Q: The target is small ribosomal subunit protein uS8c: MVTDNIADMLTRIRNANMVKHEIVEIPGTKMSKAIAEILKEEGFIENFETYTENSNQYLLLSLKYEGQSRERIINKIERVSKPGLRVYANSKTLPLVLNGLGIAIISTSKGVMTNRKAKSLGIGGEVLCYIW

The starting nanobody, numbered sequentially along its chain: QVQLVESGGGSAQPGGSLRLSCAVSGSILILDRMGWFRQAPGKQRELVARIYASDGSTNYADSVKGRFTISRDNGWNTVYLQSNSLKPEDSAVYYCNVVEWYPEYGFNAFYWGQGTQVTVSS

Predicted structure:
């Protein structure tokens, strides 16, 4: 049984990215869809789509690579807040990832968003992960 | 590395039949399952039929149960979709799908073909 679905999603992406695979399957939840949407909007993945099989929803993430050498667009993915050790930030303490070249994904009262969007709205939340 | 080539699409009358084929080539580490998806204009791609390598079990979308049959050759080099009693709402691009399991890395890799058009006249 998976106890941290966000960690599971990030691990699947990290491992598929490590071997430069093109499409990885992720169990579909409100949270995994929200994270996938941010990854697409921020340019870390090419696209994602959903499908249903046996009454379960899944995401198919199209991973992104650049150039003829197929260099990884995603360099690192770090799970930050975990069950048993949650990490929060207010709008003034939101992290800056790689001097702004990366992102933090924040779970806020107004939804899941990047650290930049959370800061622009003046709100904080739970720091789910860093991506750079 | 894994390449999927669909064939057998085309036009049909309502009530007609088409047999879709998908040739699978390249190296597959562990075949988990094969299937057929379809996408009508302006809609999301949906699973139509699935066959699992572990036990040969199958699964179908409710909209095609009793009309469509998924099958494969003994070597899992070709997967088929026998599409009977076709309806205009079955018109779509049909995509062959292969899913590969990477046990050391704990993820499923998805592969799509280029698709083959099925058109059922109204």
């Amino acid at each position: 049984m998976v106890t941290d679905n966000i960690a599971d999603m990030l691990t699947r992406i990290r491992n598929a990215n490590m071997v430069k695979h093109e499409i990885v399957e992720i169990p579909g939840t409100k949270m995994s869809k929200a994270i996938a949407e941010i990854l697409k909007e921020e340019g870390f993945i090419e696209n994602f789509e959903t499908y249903t099989e046996n009454s379960n929803q899944y995401l198919l993430l199209s991973l992104k690579y650049e150039g003829q050498s197929r260099e990884r667009i995603i360099n690192k993915i770090e799970r930050v807040s975990k069950p048993g050790l949650r990490v929060y930030a207010n709008s003034k303490t939101l992290p800056l990832v790689l001097n702004g070249l990366g992102i933090a994904i924040i779970s806020t009262s107004k939804g899941v968003m990047t650290n930049r969007k959370a800061k622009s709205l003046g709100i904080g939340g739970e720091v789910l992960c860093y991506i750079w | 590395q894994v390449q999927l080539v669909e064939s057998g699409g085309g036009s049909a009358q309502p009530g007609g039949s088409l047999r879709l084929s998908c040739a699978v080539s390249g190296s597959i580490l562990i075949l988990d399952r094969m299937g057929w998806f379809r996408q009508a204009p302006g809609k999301q791609r949906e699973l139509v039929a699935r066959i699992y390598a572990s036990d040969g079990s199958t699964n179908y979308a409710d909209s095609v149960k009793g009309r469509f049959t998924i099958s494969r050759d003994n070597g899992w080099n070709t997967v088929y979709l026998q599409s009977n009693s076709l309806k205009p709402e079955d018109s779509a691009v049909y995509y062959c799908n292969v899913v590969e399991w990477y046990p050391e890395y704990g993820f499923n890799a998805f592969y799509w073909g280029q698709g083959t058009q099925v058109t059922v006249s109204s």

A: Every structure and effect described here comes from prediction rather than measurement, and real binding may differ.

Q: If the starting design acquires R50→N + F107→H, which way does binding move?

A: Probably nowhere, according to the prediction, so neither mutation is kept. In CDR2, N50 trades a salt bridge with target E53 for a hydrogen bond. In CDR3, H107 loses phenylalanine's contact with target V19 but hydrogen-bonds to target H21. Gains and losses may cancel.

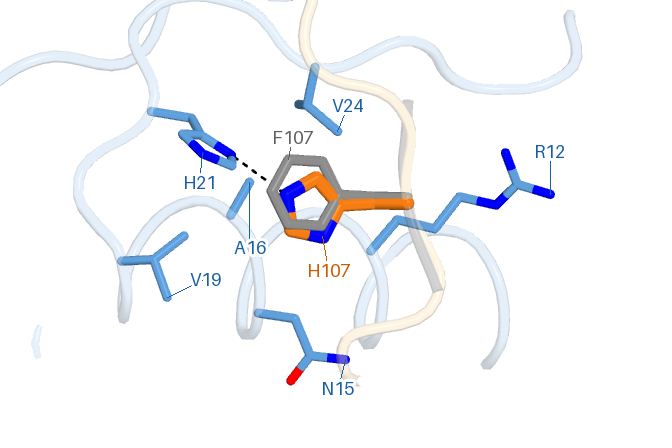
Binder F107→H near target R12, N15, A16, V19, H21 and V24, with the old side chain gray, the new one orange and the target blue. Here and below, any dashes link polar atoms that lie close in one sampled model; the text follows the consensus of the predictions, so the two can differ.

Q: Does E100→D + F110→Y + Y111→N raise, lower or preserve binding?

A: It lowers predicted binding sharply, leaving no reliable pose. Of these CDR3 residues, E100 only grazes target H21, while Y111 packs against it and hydrogen-bonds to it. F110 lies against target I23, E25, Y51 and L60. Shrinking Y111 or adding a hydroxyl to F110 could be costly, but the effects cannot be separated.

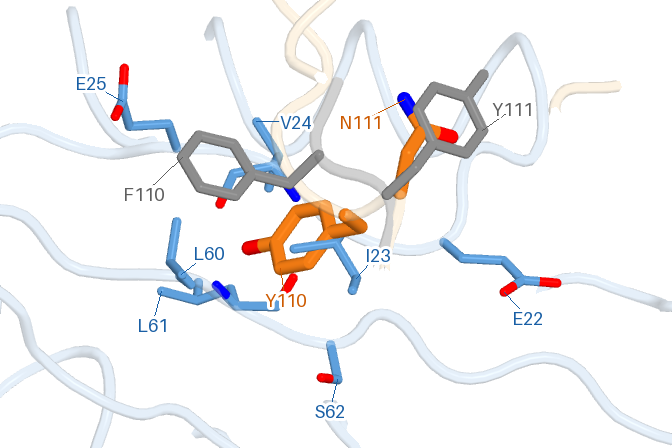
F110→Y + Y111→N overlaid on the earlier pose, near target I23, V24, E25 and L60.

Q: Is F110→N alone harmful or helpful?

A: Very harmful in the prediction, with no convincing complex. Asparagine could still make F110's backbone hydrogen bond to target I23, so the likely loss is the ring, which covers a largely hydrophobic patch on the target's strands.

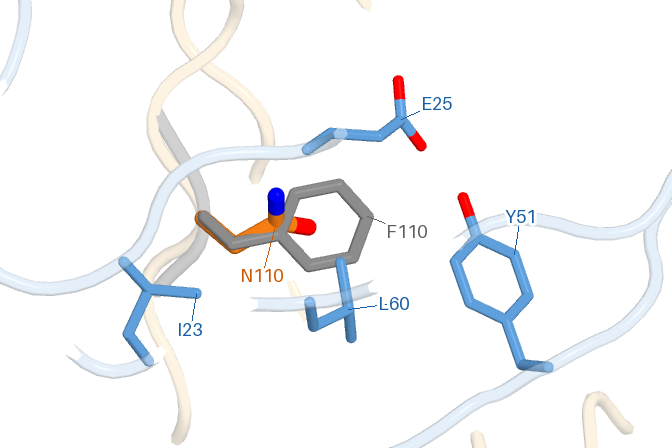
F110→N overlaid on the earlier pose, with target I23, E25, Y51 and L60.

Q: How does binding shift, if at all, with R33→W + Y52→P + A109→S?

A: It is predicted to fall steeply, and no pose is trustworthy. R33 in CDR1 forms salt bridges with target E25 and E53, Y52 in CDR2 hydrogen-bonds to target E53 and N54, and A109 in CDR3 rests against target H21. Losing both the charge and the hydroxyl plausibly hurts, though no single mutation can be blamed.

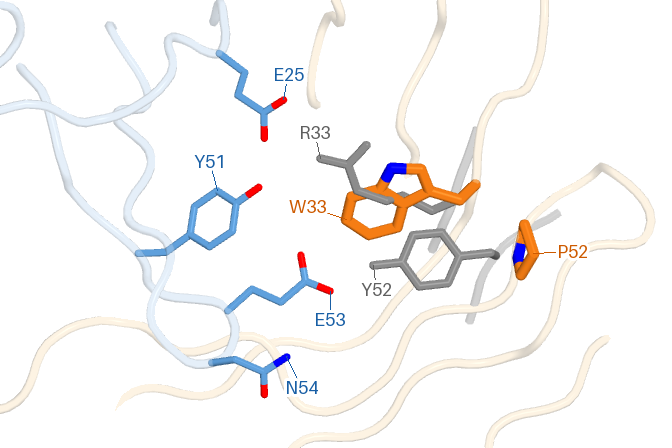
R33→W + Y52→P beside target E25, Y51, E53 and N54.

Q: Suppose the design takes on L29→S + N59→T + Y105→M. Where does binding go?

A: Upward, the prediction says, making this the best design so far. Position 29 in CDR1 has no lasting target contact either way. T59 in CDR2 gives up a hydrogen bond to target N54, and M105 in CDR3 keeps tyrosine's contacts with target N15 and V19. Binder Y102 gains a hydrogen bond to target H21, but other contacts disappear, so the reason for the gain is unclear.

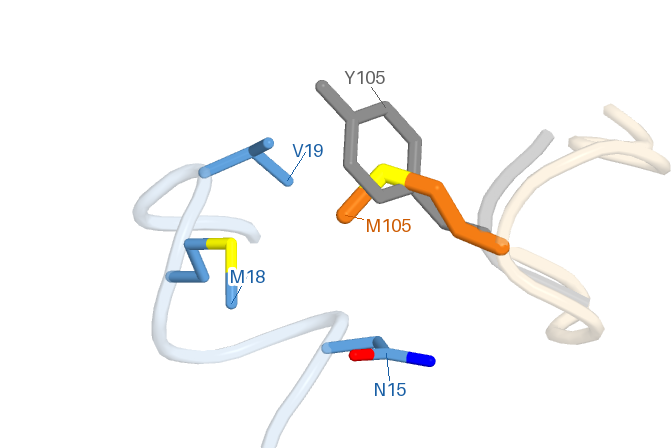
Y105→M beside target N15, M18 and V19.

Q: Does adding G106→P strengthen, weaken or preserve binding?

A: It strengthens predicted binding and is carried forward. This CDR3 glycine only brushes target R12. With proline, the backbone hydrogen bond to target N15 moves from position 105 to 106, and binder M105 reaches target M18. Proline restricts the backbone and may hold the loop in a shape suited to the target's helix.

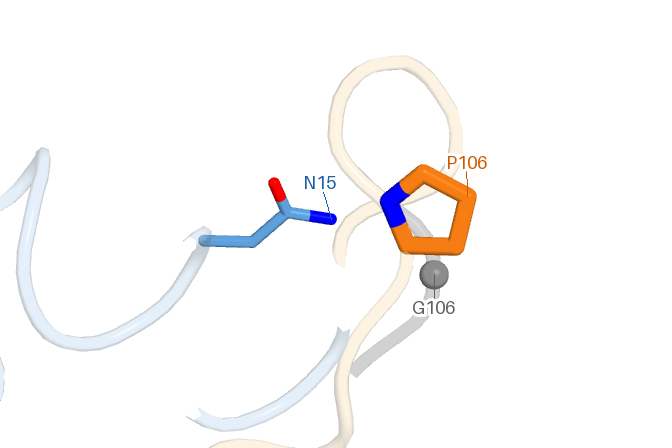
G106→P beside target N15.

Q: Would R33→L help or harm the complex?

A: It is expected to do severe harm, with no dependable pose remaining. Leucine can make neither arginine's salt bridge to target E25 nor its hydrogen bond to target Y51. This acidic region appears to need a charged partner.

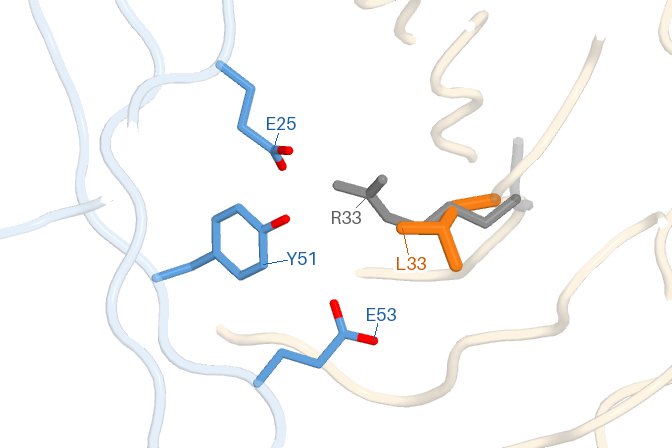
R33→L overlaid on the earlier pose, with target E25, Y51 and E53.

Q: What shift, if any, comes with T59→H + F107→N + N108→Y?

A: A large predicted drop, with no credible pose. T59 is marginal, but F107 nestles among target R12, N15, A16, V19, H21 and V24. Its neighbour N108 hydrogen-bonds to target R12 and pairs backbones with target E25. Removing one ring and inserting another next door may disrupt that fit.

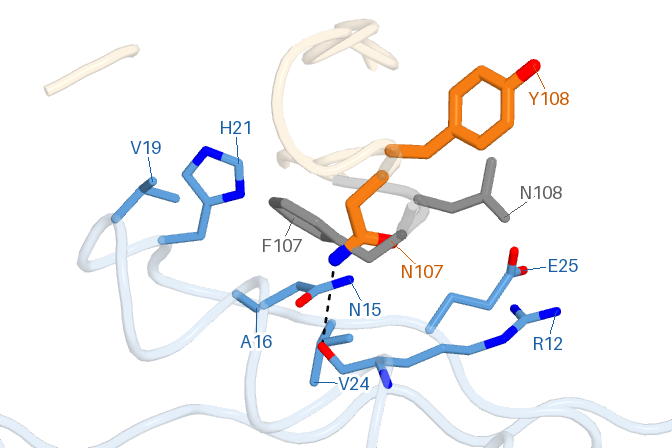
F107→N + N108→Y among target R12, N15, A16, V19, H21, V24 and E25.

Q: If the best design so far acquires R50→Y + F107→S + Y111→W, which direction does binding take?

A: Far downward in the prediction, again without a reliable complex. Tyrosine cannot replace R50's salt bridge to target E53, serine would leave much of F107's space empty, and tryptophan adds bulk beside target H21. Any of these could contribute.

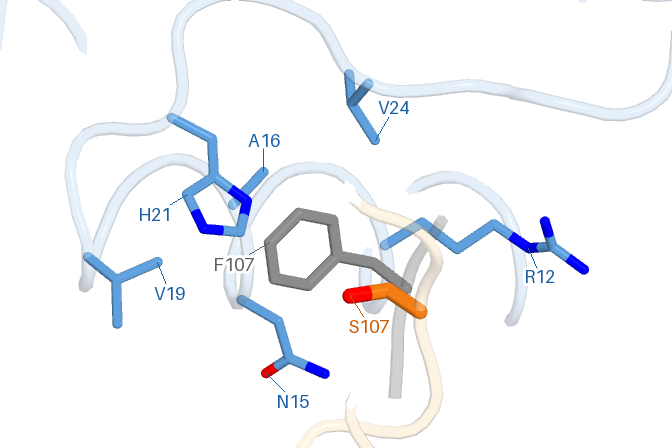
F107→S among target R12, N15, A16, V19, H21 and V24.

Q: Does the reversion M105→Y raise, lower or maintain binding?

A: It lowers predicted binding greatly. Both side chains touch target N15, M18 and V19, but with tyrosine, binder F107 and N108 lose their contacts with target R12, and binder R50 packs less against target E53. The ring may displace this version of the loop, though its own contacts do not explain the drop.

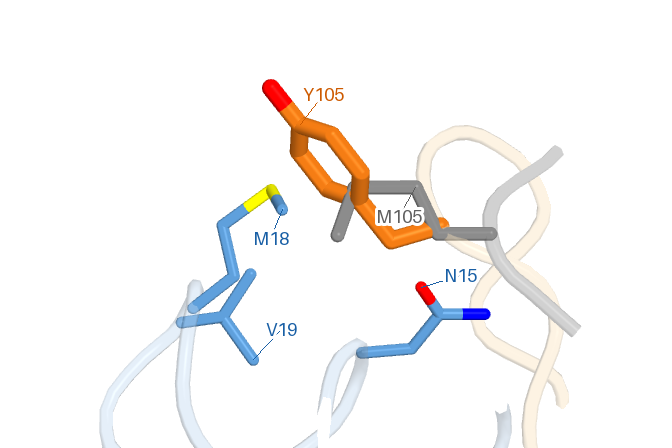
M105→Y against target N15, M18 and V19.

Q: Is F107→H by itself helpful or harmful?

A: Helpful, by prediction, and it joins the best design so far. Histidine keeps the packing against target R12, N15, A16 and V24 and adds a hydrogen bond to target H21. Binder Y102 takes over contact with target V19, while binder Y111 leaves target H21. A compact polar ring seems to suit this partly polar site, a benefit not seen when it came with R50→N in the starting design.

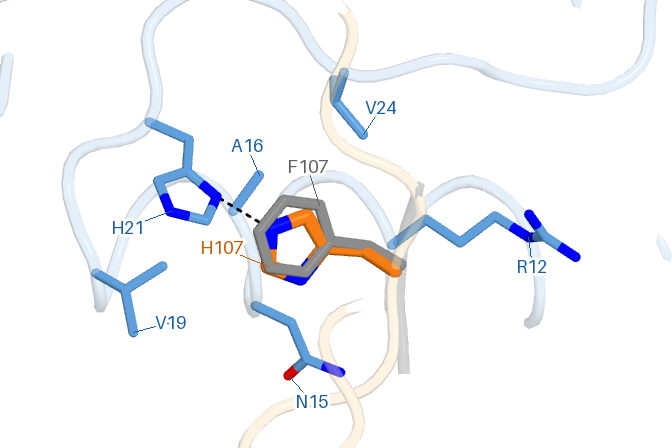
F107→H with target R12, N15, A16, V19, H21 and V24.

Q: Does binding shift with A53→S?

A: No real shift is predicted, and alanine stays. Neither side chain at this CDR2 position makes steady contact with the target.

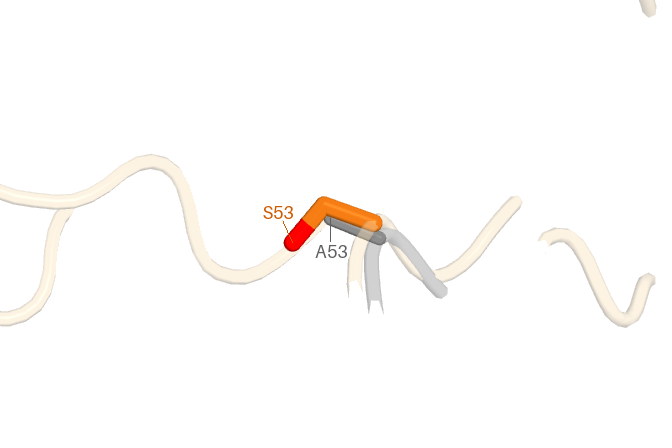
A53→S, with no target residue near enough to draw.

Q: Imagine the design gains H107→Y. Which way does binding head?

A: Downward, in the prediction, so histidine stays. Tyrosine keeps histidine's contacts, including the hydrogen bond to target H21. However, binder Y102 loses target V19 and binder M105 loses target M18, suggesting that the larger ring nudges its neighbours aside.

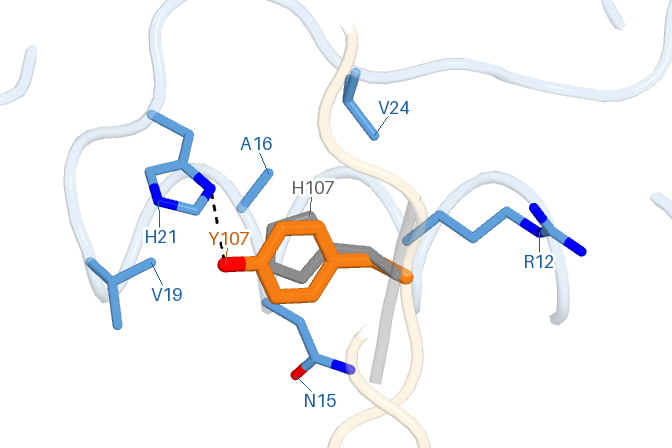
H107→Y with target R12, N15, A16, V19, H21 and V24.

Q: Does R50→N + W101→Y increase, reduce or preserve binding?

A: It increases predicted binding, and both mutations are kept. N50 replaces the salt bridge to target E53 with a hydrogen bond. Binder Y52 and T59 now pack against that glutamate, and T59 also hydrogen-bonds to it. The shorter side chain may let them close in. Position 101 in CDR3 has no steady target contact before or after, but could act indirectly, so the pair shares the credit.

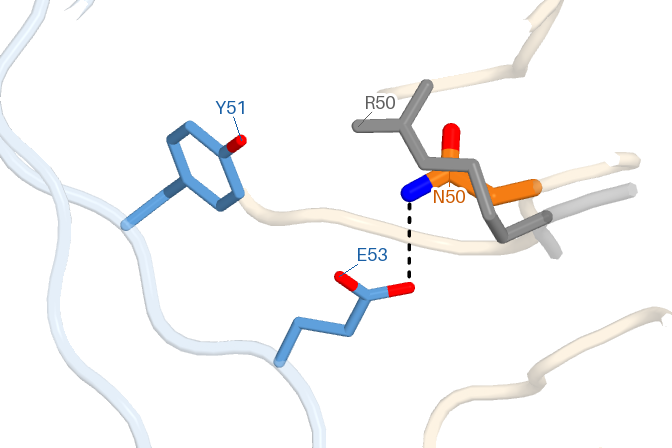
R50→N beside target Y51 and E53.

Q: Is R33→G + E100→L + Y102→R harmful or helpful?

A: Severely harmful in the prediction, with no pose to trust. Glycine removes R33's bonds to target E25 and Y51, echoing the leucine variant. Y102→R also replaces a ring resting on target V19 and H21 with a charged chain, while E100 has little contact to lose. Their separate costs are unknown.

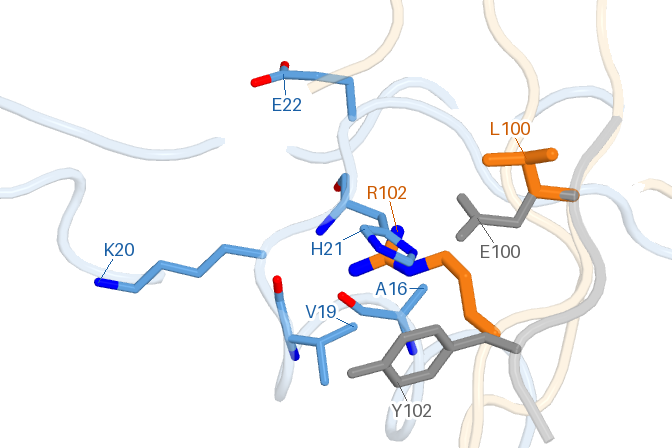
Y102→R + E100→L overlaid on the earlier pose, near target A16, V19, K20, H21 and E22.

Q: How does binding respond to M105→Y in the current design?

A: It is predicted to stay about level, so methionine remains. Tyrosine keeps the contacts with target N15 and M18 and adds V19. The same mutation was very costly before positions 50, 101 and 107 changed, so its effect appears to depend on the surrounding residues.

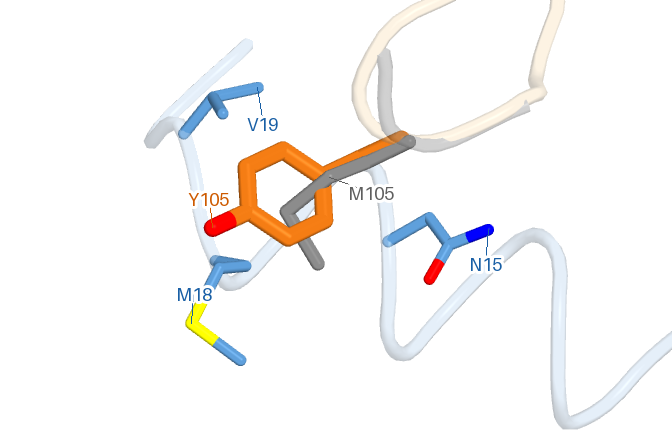
M105→Y alongside target N15, M18 and V19.

Q: Which design is best overall?

A: The one carrying L29→S + R50→N + N59→T + W101→Y + Y105→M + G106→P + F107→H. It has a confidently modelled interface and is predicted to bind far better than the start: QVQLVESGGGSAQPGGSLRLSCAVSGSISILDRMGWFRQAPGKQRELVANIYASDGSTTYADSVKGRFTISRDNGWNTVYLQSNSLKPEDSAVYYCNVVEYYPEMPHNAFYWGQGTQVTVSS

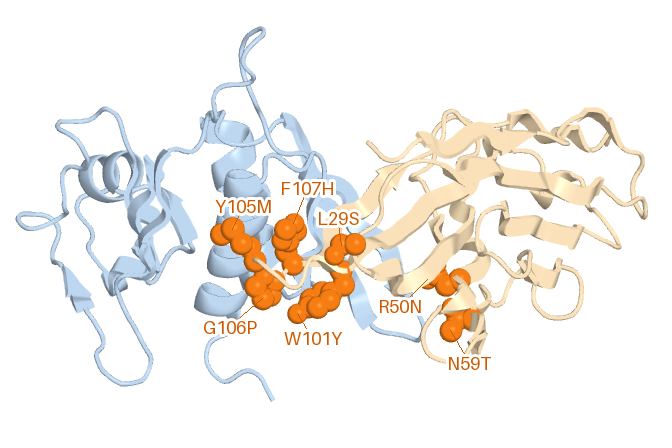
The final complex, with the target pale blue, the binder pale orange and the changed side chains as orange spheres.

Q: What does this target want from a binder?

A: Along the target's strands, the predictions favor a hydrophobic ring at binder position 110 against I23 and L60, backbone pairing from 108 and 110, and arginine at 33 facing E25. Hydrogen-bonding side chains at 50, 52 and 59 suit target E53. The unmutated framework contributes too, with R45 meeting target E49 and F37, L47 and W112 adding packing.

Along the target's helix, they favor proline at 106 and histidine at 107, where phenylalanine and tyrosine do less well. Methionine is the safer choice at 105. They argue against removing the charge at 33 or putting a small polar residue at 110. Dropping the ring at 107 also looks risky, though it appears only alongside other mutations.